# Reading the interface between a minibinder and an ArsR family regulator

The target is an ArsR family transcriptional regulator from Methanobacteriaceae, possibly a single domain of it: MKSCEIGGKNPNCDQIKRLKKITSEMPGDDEIYKDSETIKALADPTRLKIVYLLRYGELCVCEIMEALEKPQATVSHHLNILKNAGFLKWRKEGVWTHYRLSNSKIHENINELLKNH

The starting design is a 72-residue minibinder: SNDDADDDDDNLPLPPDMQEMGAEMARDVIAENGGKVTAKVREQIGRIIFQFGDNDPEYKAKVAAIVAAAAD

Predicted structure:
């Protein structure tokens, strides 16, 4: 296999040079890893159902438990994963926590990704 | 998978950041009632425990300590 030489006339050298430019423009490893972890938060059927339930507005934990027919510990676990990934925000109302999508377009964006799947 | 949390597992530990969310809500209820632990405050704190970690002994102990400190 020929190596790159001064002058860059080898086709493999031109491709390697282009790839080095692309890699220099990538987000750093830490940012790519964080983005990967964020996407993993959606890689679960229950968490996707939670996103679907919240597309029309806020719900309290009890309403989410009722809709999913799942115990409190399971629902709290999934809500925490989604919240820490940045997909949910919460607020208290009286003694109840209410959750909402952090961005109103999250549901649409997820559907757009899955539309061609 | 551990990420999925088994659907019927009532024994999942409450994550520390959610324990703090619930503890802060308990402190807020006490503060909104003049720092007093009335029967109404105890009922409200019971609702908070229920929604965060009714089966989590570490979380329940954390909330009980908050209540005890305020009752003094």
């Amino acid at each position: 296999m020929k190596s790159c030489e001064i002058g860059g006339k080898n086709p493999n050298c031109d491709q390697i040079k282009r790839l080095k430019k692309i890699t220099s423009e990538m987000p750093g490893d830490d940012e790519i890893y964080k983005d990967s972890e964020t996407i993993k938060a959606l890689a679960d059927p229950t968490r996707l159902k939670i996103v679907y339930l919240l597309r029309y507005g806020e719900l309290c934990v009890c309403e989410i438990m009722e809709a999913l027919e799942k115990p409190q510990a399971t629902v709290s676990h999934h809500l925490n994963i989604l919240k820490n990934a940045g997909f949910l925000k919460w607020r208290k109302e009286g003694v109840w926590t209410h959750y909402r999508l952090s961005n109103s377009k999250i549901h649409e964006n997820i559907n757009e990704l899955l539309k061609n799947h | 998978s551990n990420d999925d949390a088994d659907d019927d597992d009532d024994n999942l530990p409450l994550p520390p950041d959610m324990q703090e969310m619930g503890a802060e809500m308990a402190r807020d209820v006490i503060a909104e009632n003049g720092g007093k632990v009335t029967a109404k405050v105890r009922e409200q704190i019971g609702r908070i425990i229920f929604q965060f970690g009714d089966n989590d002994p570490e979380y329940k102990a954390k909330v009980a300590a908050i209540v005890a400190a305020a009752a003094d």

The site spans two neighboring surfaces of the target. One is a largely polar helix running from Gln72 to Asn84, preceded by Lys70 and Pro71. The other is a pair of strands carrying Trp90, Lys92, Trp96 and Thr97, with Gly94 and Val95 in the turn between them. The binder's acidic helix 1 and the following loop lie against the first surface, while its helices 2 and 3 reach across both.

Nothing here is measured: all structures and binding effects are computational predictions. Each trial alters the current lead, the best design so far, which at first is the starting design.

## Along the target's helix and turn

Trial 1 tests D7N, which is predicted neither to help nor to hurt binding. In binder helix 1, Asp7 forms a salt bridge with target Lys70 and a backbone hydrogen bond to target Thr74. Asparagine has the same shape without the charge and only grazes Thr74, so those contacts appear dispensable in this setting. The starting design remains the current lead.

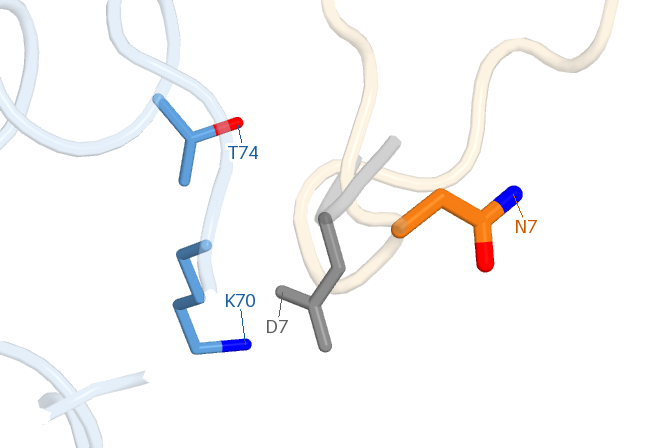
D7N beside target Lys70 and Thr74, with the old side chain in gray, the new one in orange and target residues in blue. In every panel, a dashed line is a polar contact in that particular model; the text follows the consensus of the predictions, so the two can differ.

After D4S/L12H/D17Q in trial 2, the binder is expected to hold the target more loosely than the current lead does. Removing binder Asp4 should ease repulsion from target Asp44. However, the binder also gives up Leu12, which rests against target Ala73 and Thr74, and Asp17, which pairs with target Lys83. The variant cannot be placed reliably, and the loss cannot be assigned to one substitution.

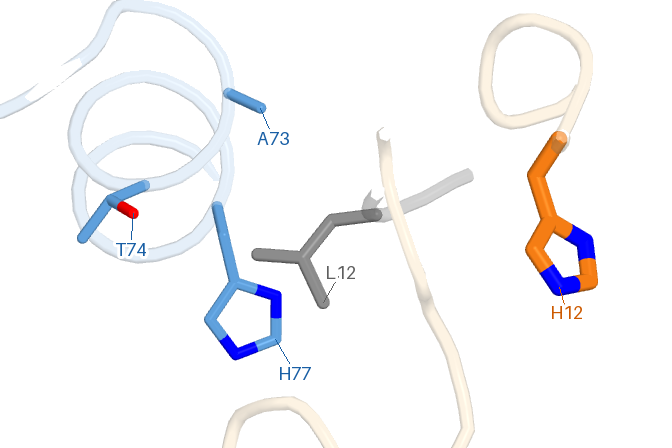
L12H, overlaid on the earlier pose, with target Ala73, Thr74 and His77.

In trial 3, V29W is predicted to benefit binding. Val29, in binder helix 2, scarcely reaches target Val95, whereas tryptophan lies against both Gly94 and Val95. Glycine leaves the turn's backbone accessible, which plausibly suits a broad, flat ring. Elsewhere, binder Asp7 gains hydrogen bonds to target Thr46 and His78, and contact with target Trp96 passes from binder Phe50 to binder Arg47. V29W is carried forward.

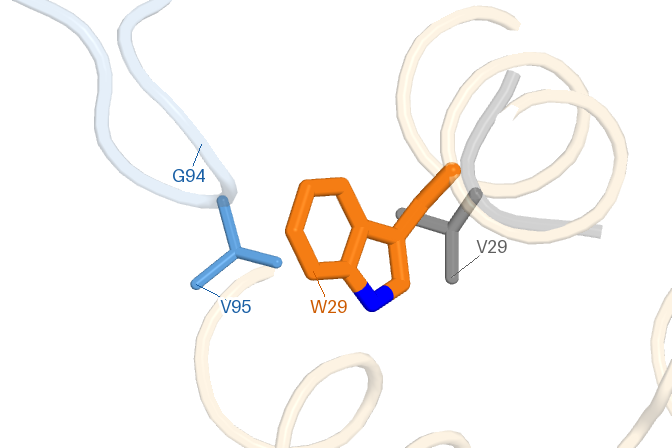
V29W with target Gly94 and Val95.

Modelled binding after D10A, trial 4, is stronger. This binder loop position sits against target Pro71 both before and after, so the contacts alone do not explain the gain. One reading is that a methyl group suits the nonpolar proline ring better than a carboxylate, which prefers water. D10A joins V29W in the current lead.

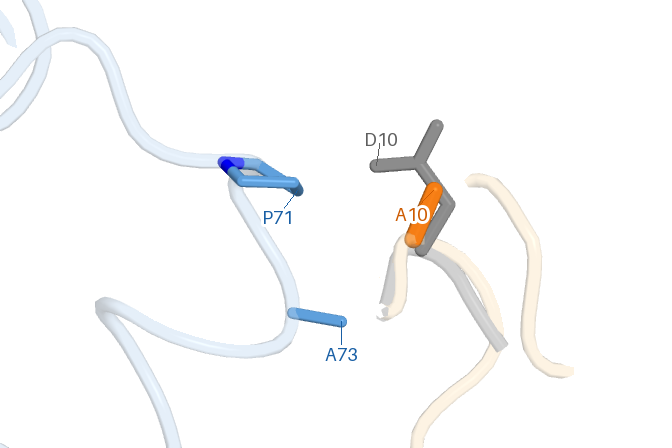
D10A with target Pro71 and Ala73.

## Helices 2 and 3 across the strands

In trial 5, there is reason to expect that D17S/D28W/F52H makes binding much weaker. The binder loses the acids that form salt bridges with target Lys83 and Lys92, and a more polar ring replaces Phe52 against target Thr97. No dependable pose emerges, and any of these changes could be responsible.

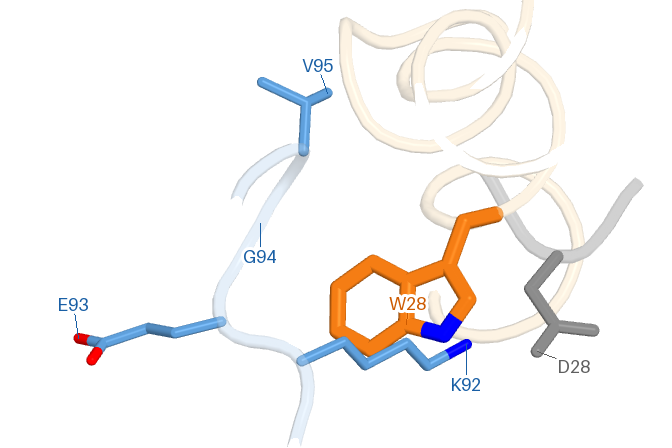
D28W, overlaid on the earlier pose, with target Lys92, Glu93, Gly94 and Val95.

Predicted binding with R47K, trial 6, worsens sharply. In binder helix 3, lysine keeps arginine's charge and its contacts with target Val95 and Trp96. Yet the binder shifts: its Leu12 leaves target Ala73, its Asp17 loses a hydrogen bond to target Asn84, and its Phe52 loses a backbone hydrogen bond to target Ser76. The cost seems to arise away from the substituted residue, and may depend on the surrounding sequence.

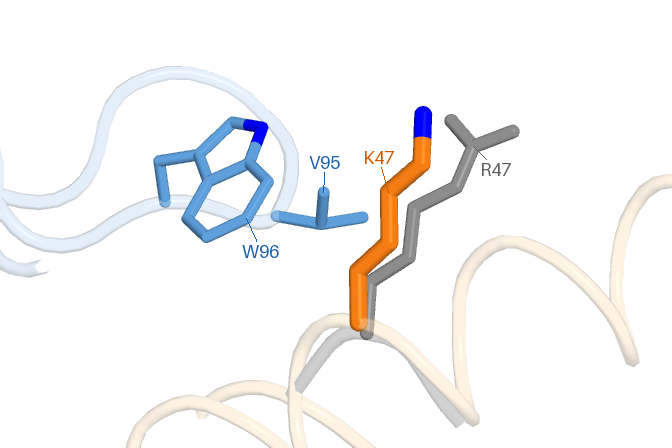
R47K with target Val95 and Trp96.

Trial 7 evaluates D17E/M21Q/F50N, which is computed to hurt binding badly. Glutamate keeps the charge facing target Lys83 but lengthens the side chain. Polar amides replace binder Met21, which lies on target Lys83 and Trp90, and binder Phe50, which meets target Met65. Lost hydrophobic packing is a reasonable suspect, although the variant has no trustworthy pose to inspect.

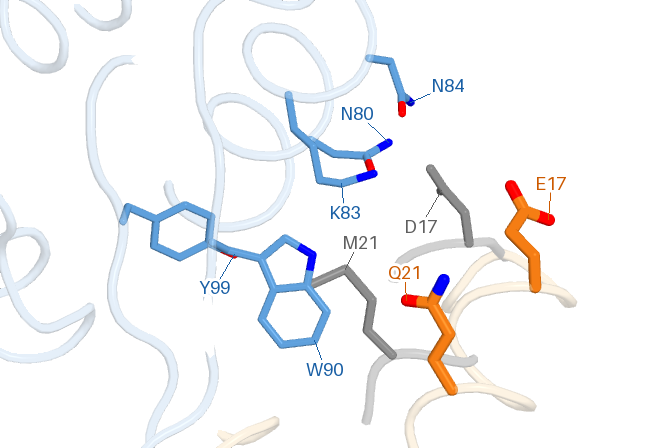
M21Q and D17E, overlaid on the earlier pose, with target Asn80, Lys83, Asn84, Trp90 and Tyr99.

After E32A in trial 8, the binder is predicted to grip more loosely than the current lead. Glu32, in binder helix 2, only brushes target Lys92 at this stage, and alanine makes no lasting contact. Opposite charges attract even without close packing, which may be why such a peripheral acid matters.

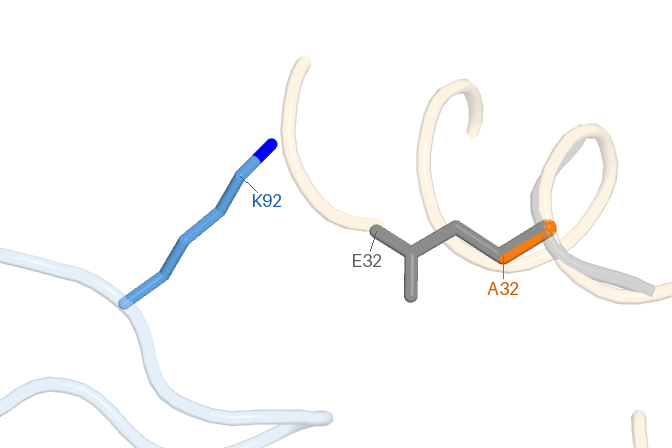
E32A with target Lys92.

## The binder's first loop and the face of helix 3

D6T/A10V/L14R, trial 9, is expected to be highly detrimental to binding. In the current lead, binder Asp6 and Leu14 lightly touch target Thr74 and Ser76, respectively, and binder Ala10 meets target Pro71. The variant adds bulk beside that proline and makes the binder less negative against a lysine-bearing site. Either could matter, but its placement is too uncertain to tell.

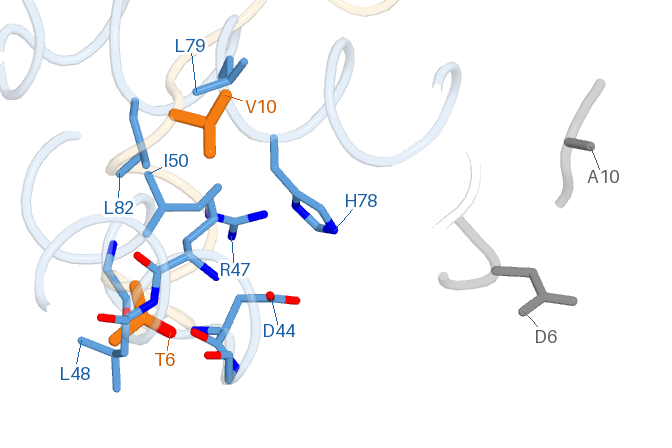
A10V and D6T, overlaid on the earlier pose, with target residues including Asp44, Pro45 and His78.

Computed binding after I48V, trial 10, is far weaker. Ile48, in binder helix 3, presses against target Val95. Valine is also branched and hydrophobic, and just one carbon smaller, yet the variant has no well-defined bound position. This suggests that the contact needs isoleucine's full reach.

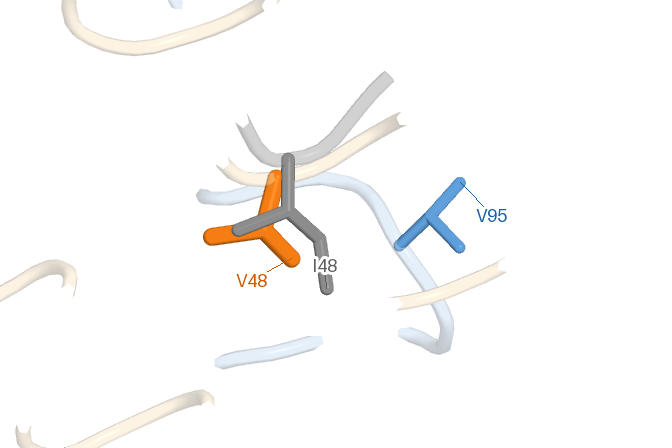
I48V with target Val95.

For trial 11, the prediction is that F52Y makes binding much weaker. Tyrosine preserves this helix 3 residue's backbone hydrogen bond to target Ser76 and its packing against target Thr97, and adds a hydrogen bond to Thr97. Meanwhile, binder Gln51 loses its hydrogen bond to the Thr97 side chain, and binder Met25 loses its packing there. The hydroxyl appears to displace existing partners. New contacts elsewhere, including binder Asp3 with target Arg47 and binder Phe50 with target Cys62, do not compensate.

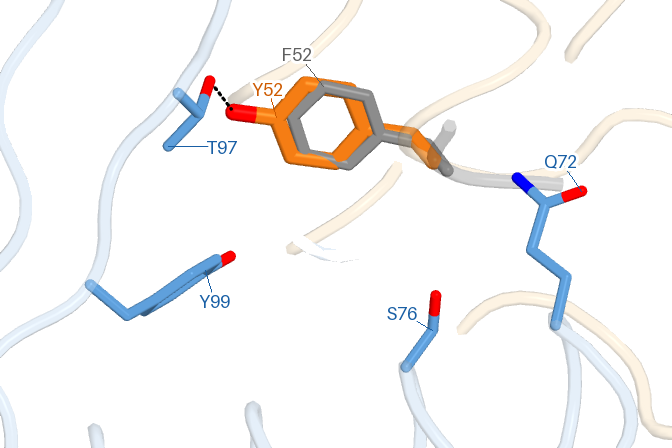
F52Y with target Gln72, Ser76, Thr97 and Tyr99.

With D8E/I48E/I49R in trial 12, modelled binding worsens greatly, and no reliable pose is found. Binder Asp8, a partner of target Lys70, grows longer, while charges replace binder Ile48 against target Val95 and binder Ile49 near target Gln72. A carboxylate should sit poorly against valine, though this trial does not isolate that effect.

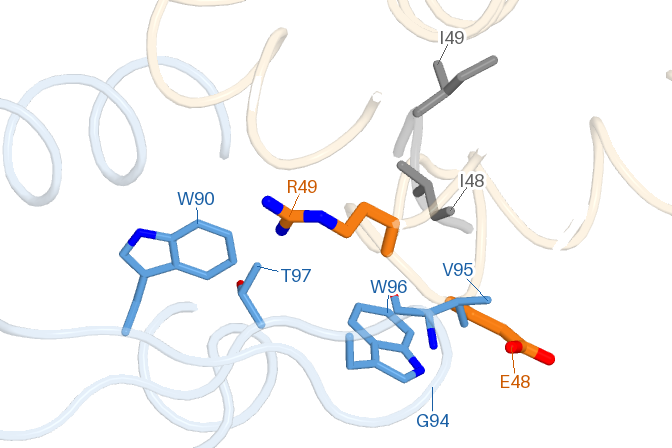
I48E and I49R, overlaid on the earlier pose, with target Trp90 and Gly94 through Thr97.

Trial 13 tests A5S/L14I/M18L, which is predicted to hurt binding severely. Binder positions 5 and 14 lose their faint contacts with the target's helix. Binder Met18 spans target Ser76 and Asn80, but the shorter, branched leucine reaches only Asn80. Although binder Phe50 gains contact with target Gln72, binder Asp7, Leu12 and Pro15 each lose a contact along that helix, suggesting that the whole stretch sits less snugly.

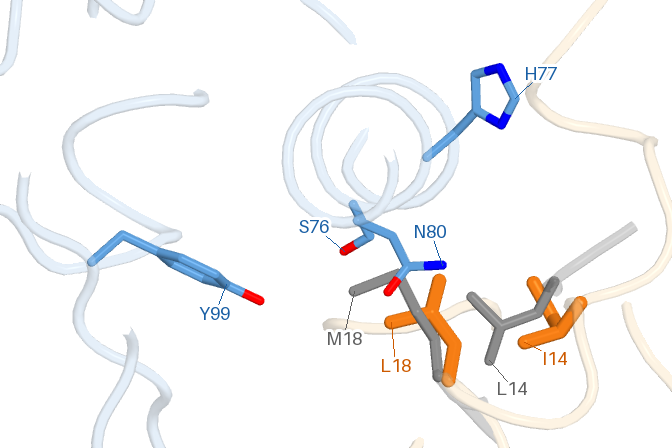
M18L and L14I with target Ser76, His77, Asn80 and Tyr99.

After L14P in trial 14, the binder is expected to hold on far more loosely. Its Leu14 merely skims target Ser76, so little direct contact is at stake. The substitution does put three prolines in a row, which could distort the binder's loop, but there is no credible pose to confirm this.

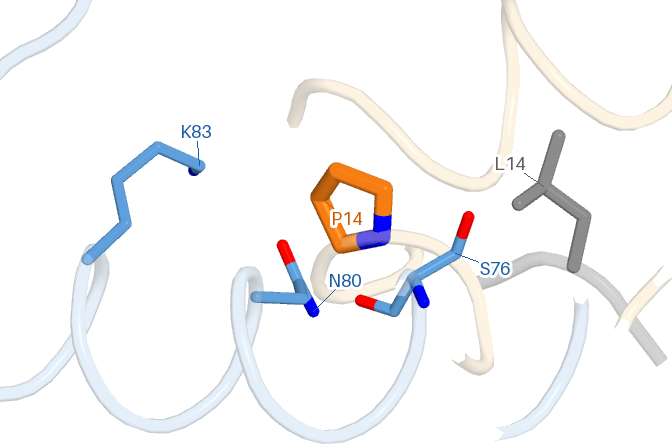
L14P, overlaid on the earlier pose, with target Ser76, Asn80 and Lys83.

In trial 15, D7N/L14H/I49A is predicted to be very harmful to binding, and the binder's placement becomes uncertain. D7N alone is neutral in trial 1, but binder Asp7 has since added hydrogen bonds to target Thr46 and His78. Binder Leu14 and Ile49 hardly meet the target and may instead support the binder's own shape. The three effects cannot be separated.

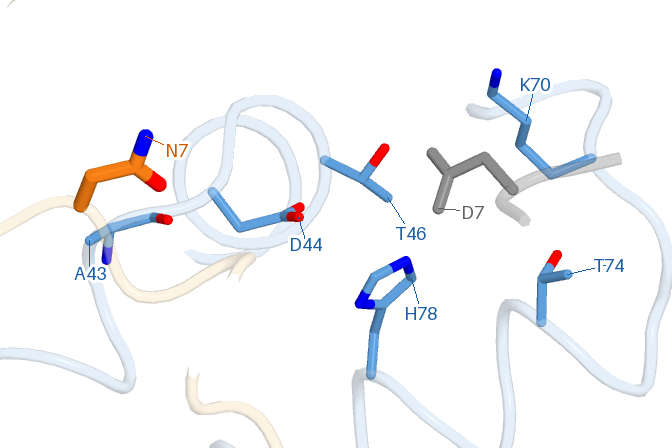
D7N, overlaid on the earlier pose, with target residues including Thr46, Lys70, Thr74 and His78.

## Around target Gln72 and Lys83

Predicted binding after R47K/N55H/Y59F, trial 16, is stronger. Asn55, in the loop after binder helix 3, has no stable target contact, whereas histidine hydrogen-bonds to target Gln72 and rests on target Ala73. Binder position 59, in helix 4, makes no steady contact with either side chain. Binder Lys47 keeps the packing against target Val95 and Trp96, which binder Gln44 and Phe50, respectively, now also touch.

Since R47K alone fares so poorly, His55 is an appealing explanation, but no variant isolates it. All three substitutions enter the current lead.

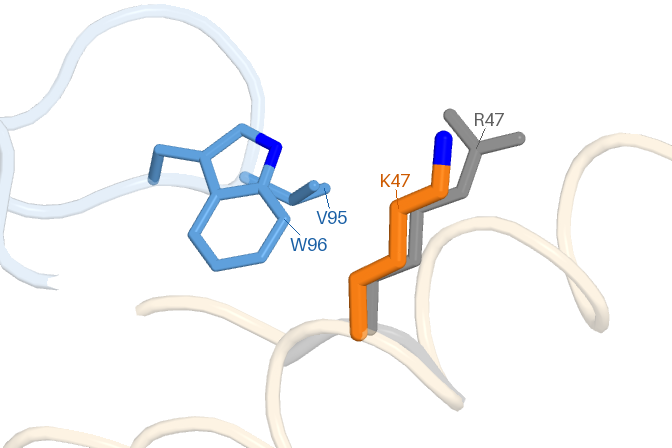
R47K, as part of R47K/N55H/Y59F, with target Val95 and Trp96.

In trial 17, there is reason to expect that N11L/M18N/Q51G makes binding far weaker. Binder Gln51 lies against target Val61 and Trp96 and hydrogen-bonds to the backbone of target Val95 and Thr97, as well as the Thr97 side chain. Glycine has no side chain to do this. The binder also trades Met18 for a short amide and changes Asn11, at the fringe of target Ala73. The pose is unresolved, and each substitution's share is unknown.

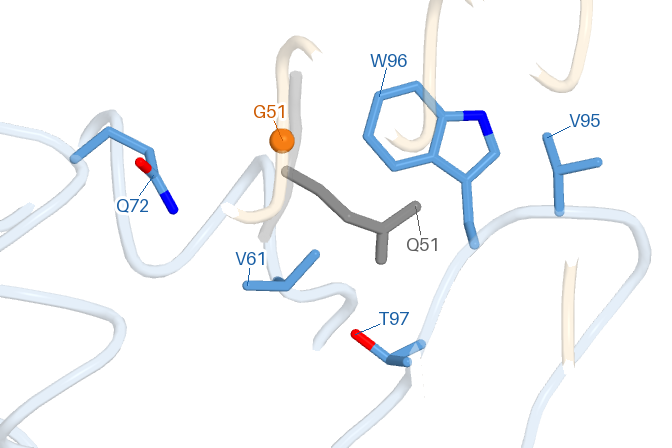
Q51G, overlaid on the earlier pose, with target Val61, Gln72, Val95, Trp96 and Thr97.

Computed binding with D17N, trial 18, worsens. Asparagine at this binder helix 2 position retains the hydrogen bonds to target Asn80 and Asn84 but loses the salt bridge to target Lys83. Because the shape hardly changes, this is fairly direct evidence that the charge contributes.

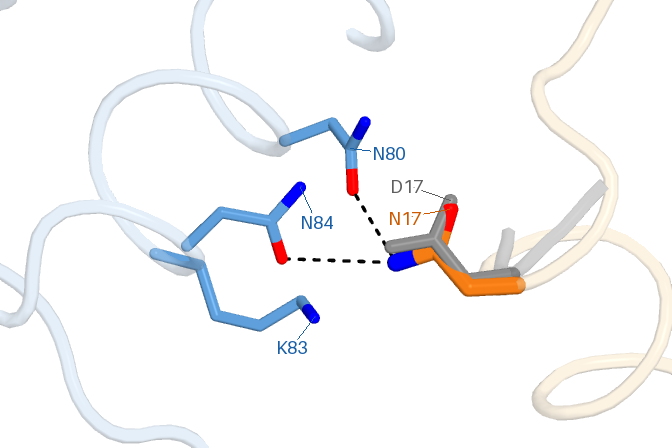
D17N with target Asn80, Lys83 and Asn84.

After F52M in trial 19, the binder is predicted to hold the target much more loosely. Methionine keeps the backbone hydrogen bond to target Ser76 but loses the one to target Gln72, along with the packing against target Thr97. Binder Gln44, Phe50 and Gln51 also lose packing contacts, so the rigid phenyl ring may help seat helix 3.

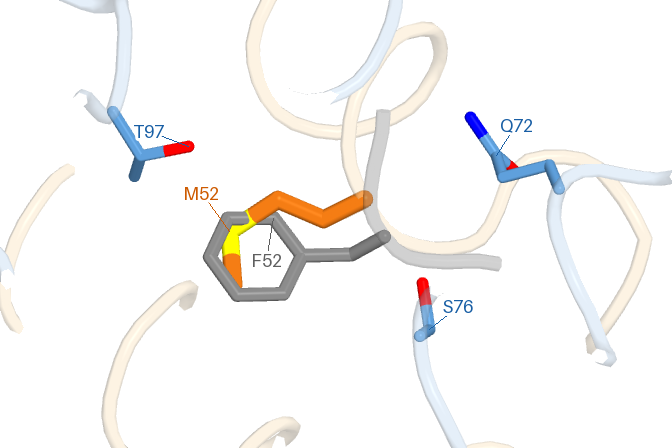
F52M with target Gln72, Ser76 and Thr97.

## The whole interface

The best design comes from trial 16, carries D10A/V29W/R47K/N55H/Y59F, and is predicted to bind far better than the start, with a confidently modelled interface: SNDDADDDDANLPLPPDMQEMGAEMARDWIAENGGKVTAKVREQIGKIIFQFGDHDPEFKAKVAAIVAAAAD

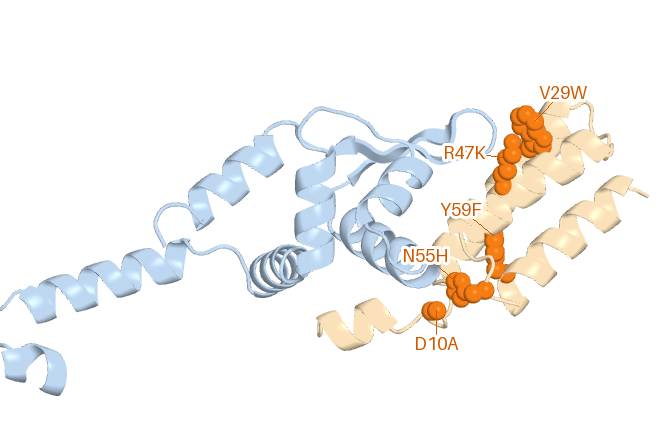
The final complex, with the target in pale blue, the binder in pale orange and side chains that differ from the start as orange spheres.

The predictions favor close hydrophobic cover of the target's turn and strands: tryptophan at binder position 29 over Gly94 and Val95, isoleucine at 48 against Val95, and phenylalanine at 52 against Thr97. Binder Met18, Met21, Met25 and the hydrogen-bonding Gln51 also look central, though none is tested alone.

Around this core, they favor acids at binder positions 17 and 32, facing target Lys83 and Lys92, with binder Asp28 also pairing with Lys92. Small, uncharged alanine suits binder position 10 beside target Pro71. Binder His55 adds contact with target Gln72, but is supported only in combination with Lys47 and Phe59.

They argue against neutralizing the acids at binder positions 17 and 32, putting proline at 14, or introducing Lys47 alone. Even conservative changes in the core, such as valine at 48 or tyrosine or methionine at 52, are best avoided, because this target appears to need a precise shape as well as a hydrophobic surface.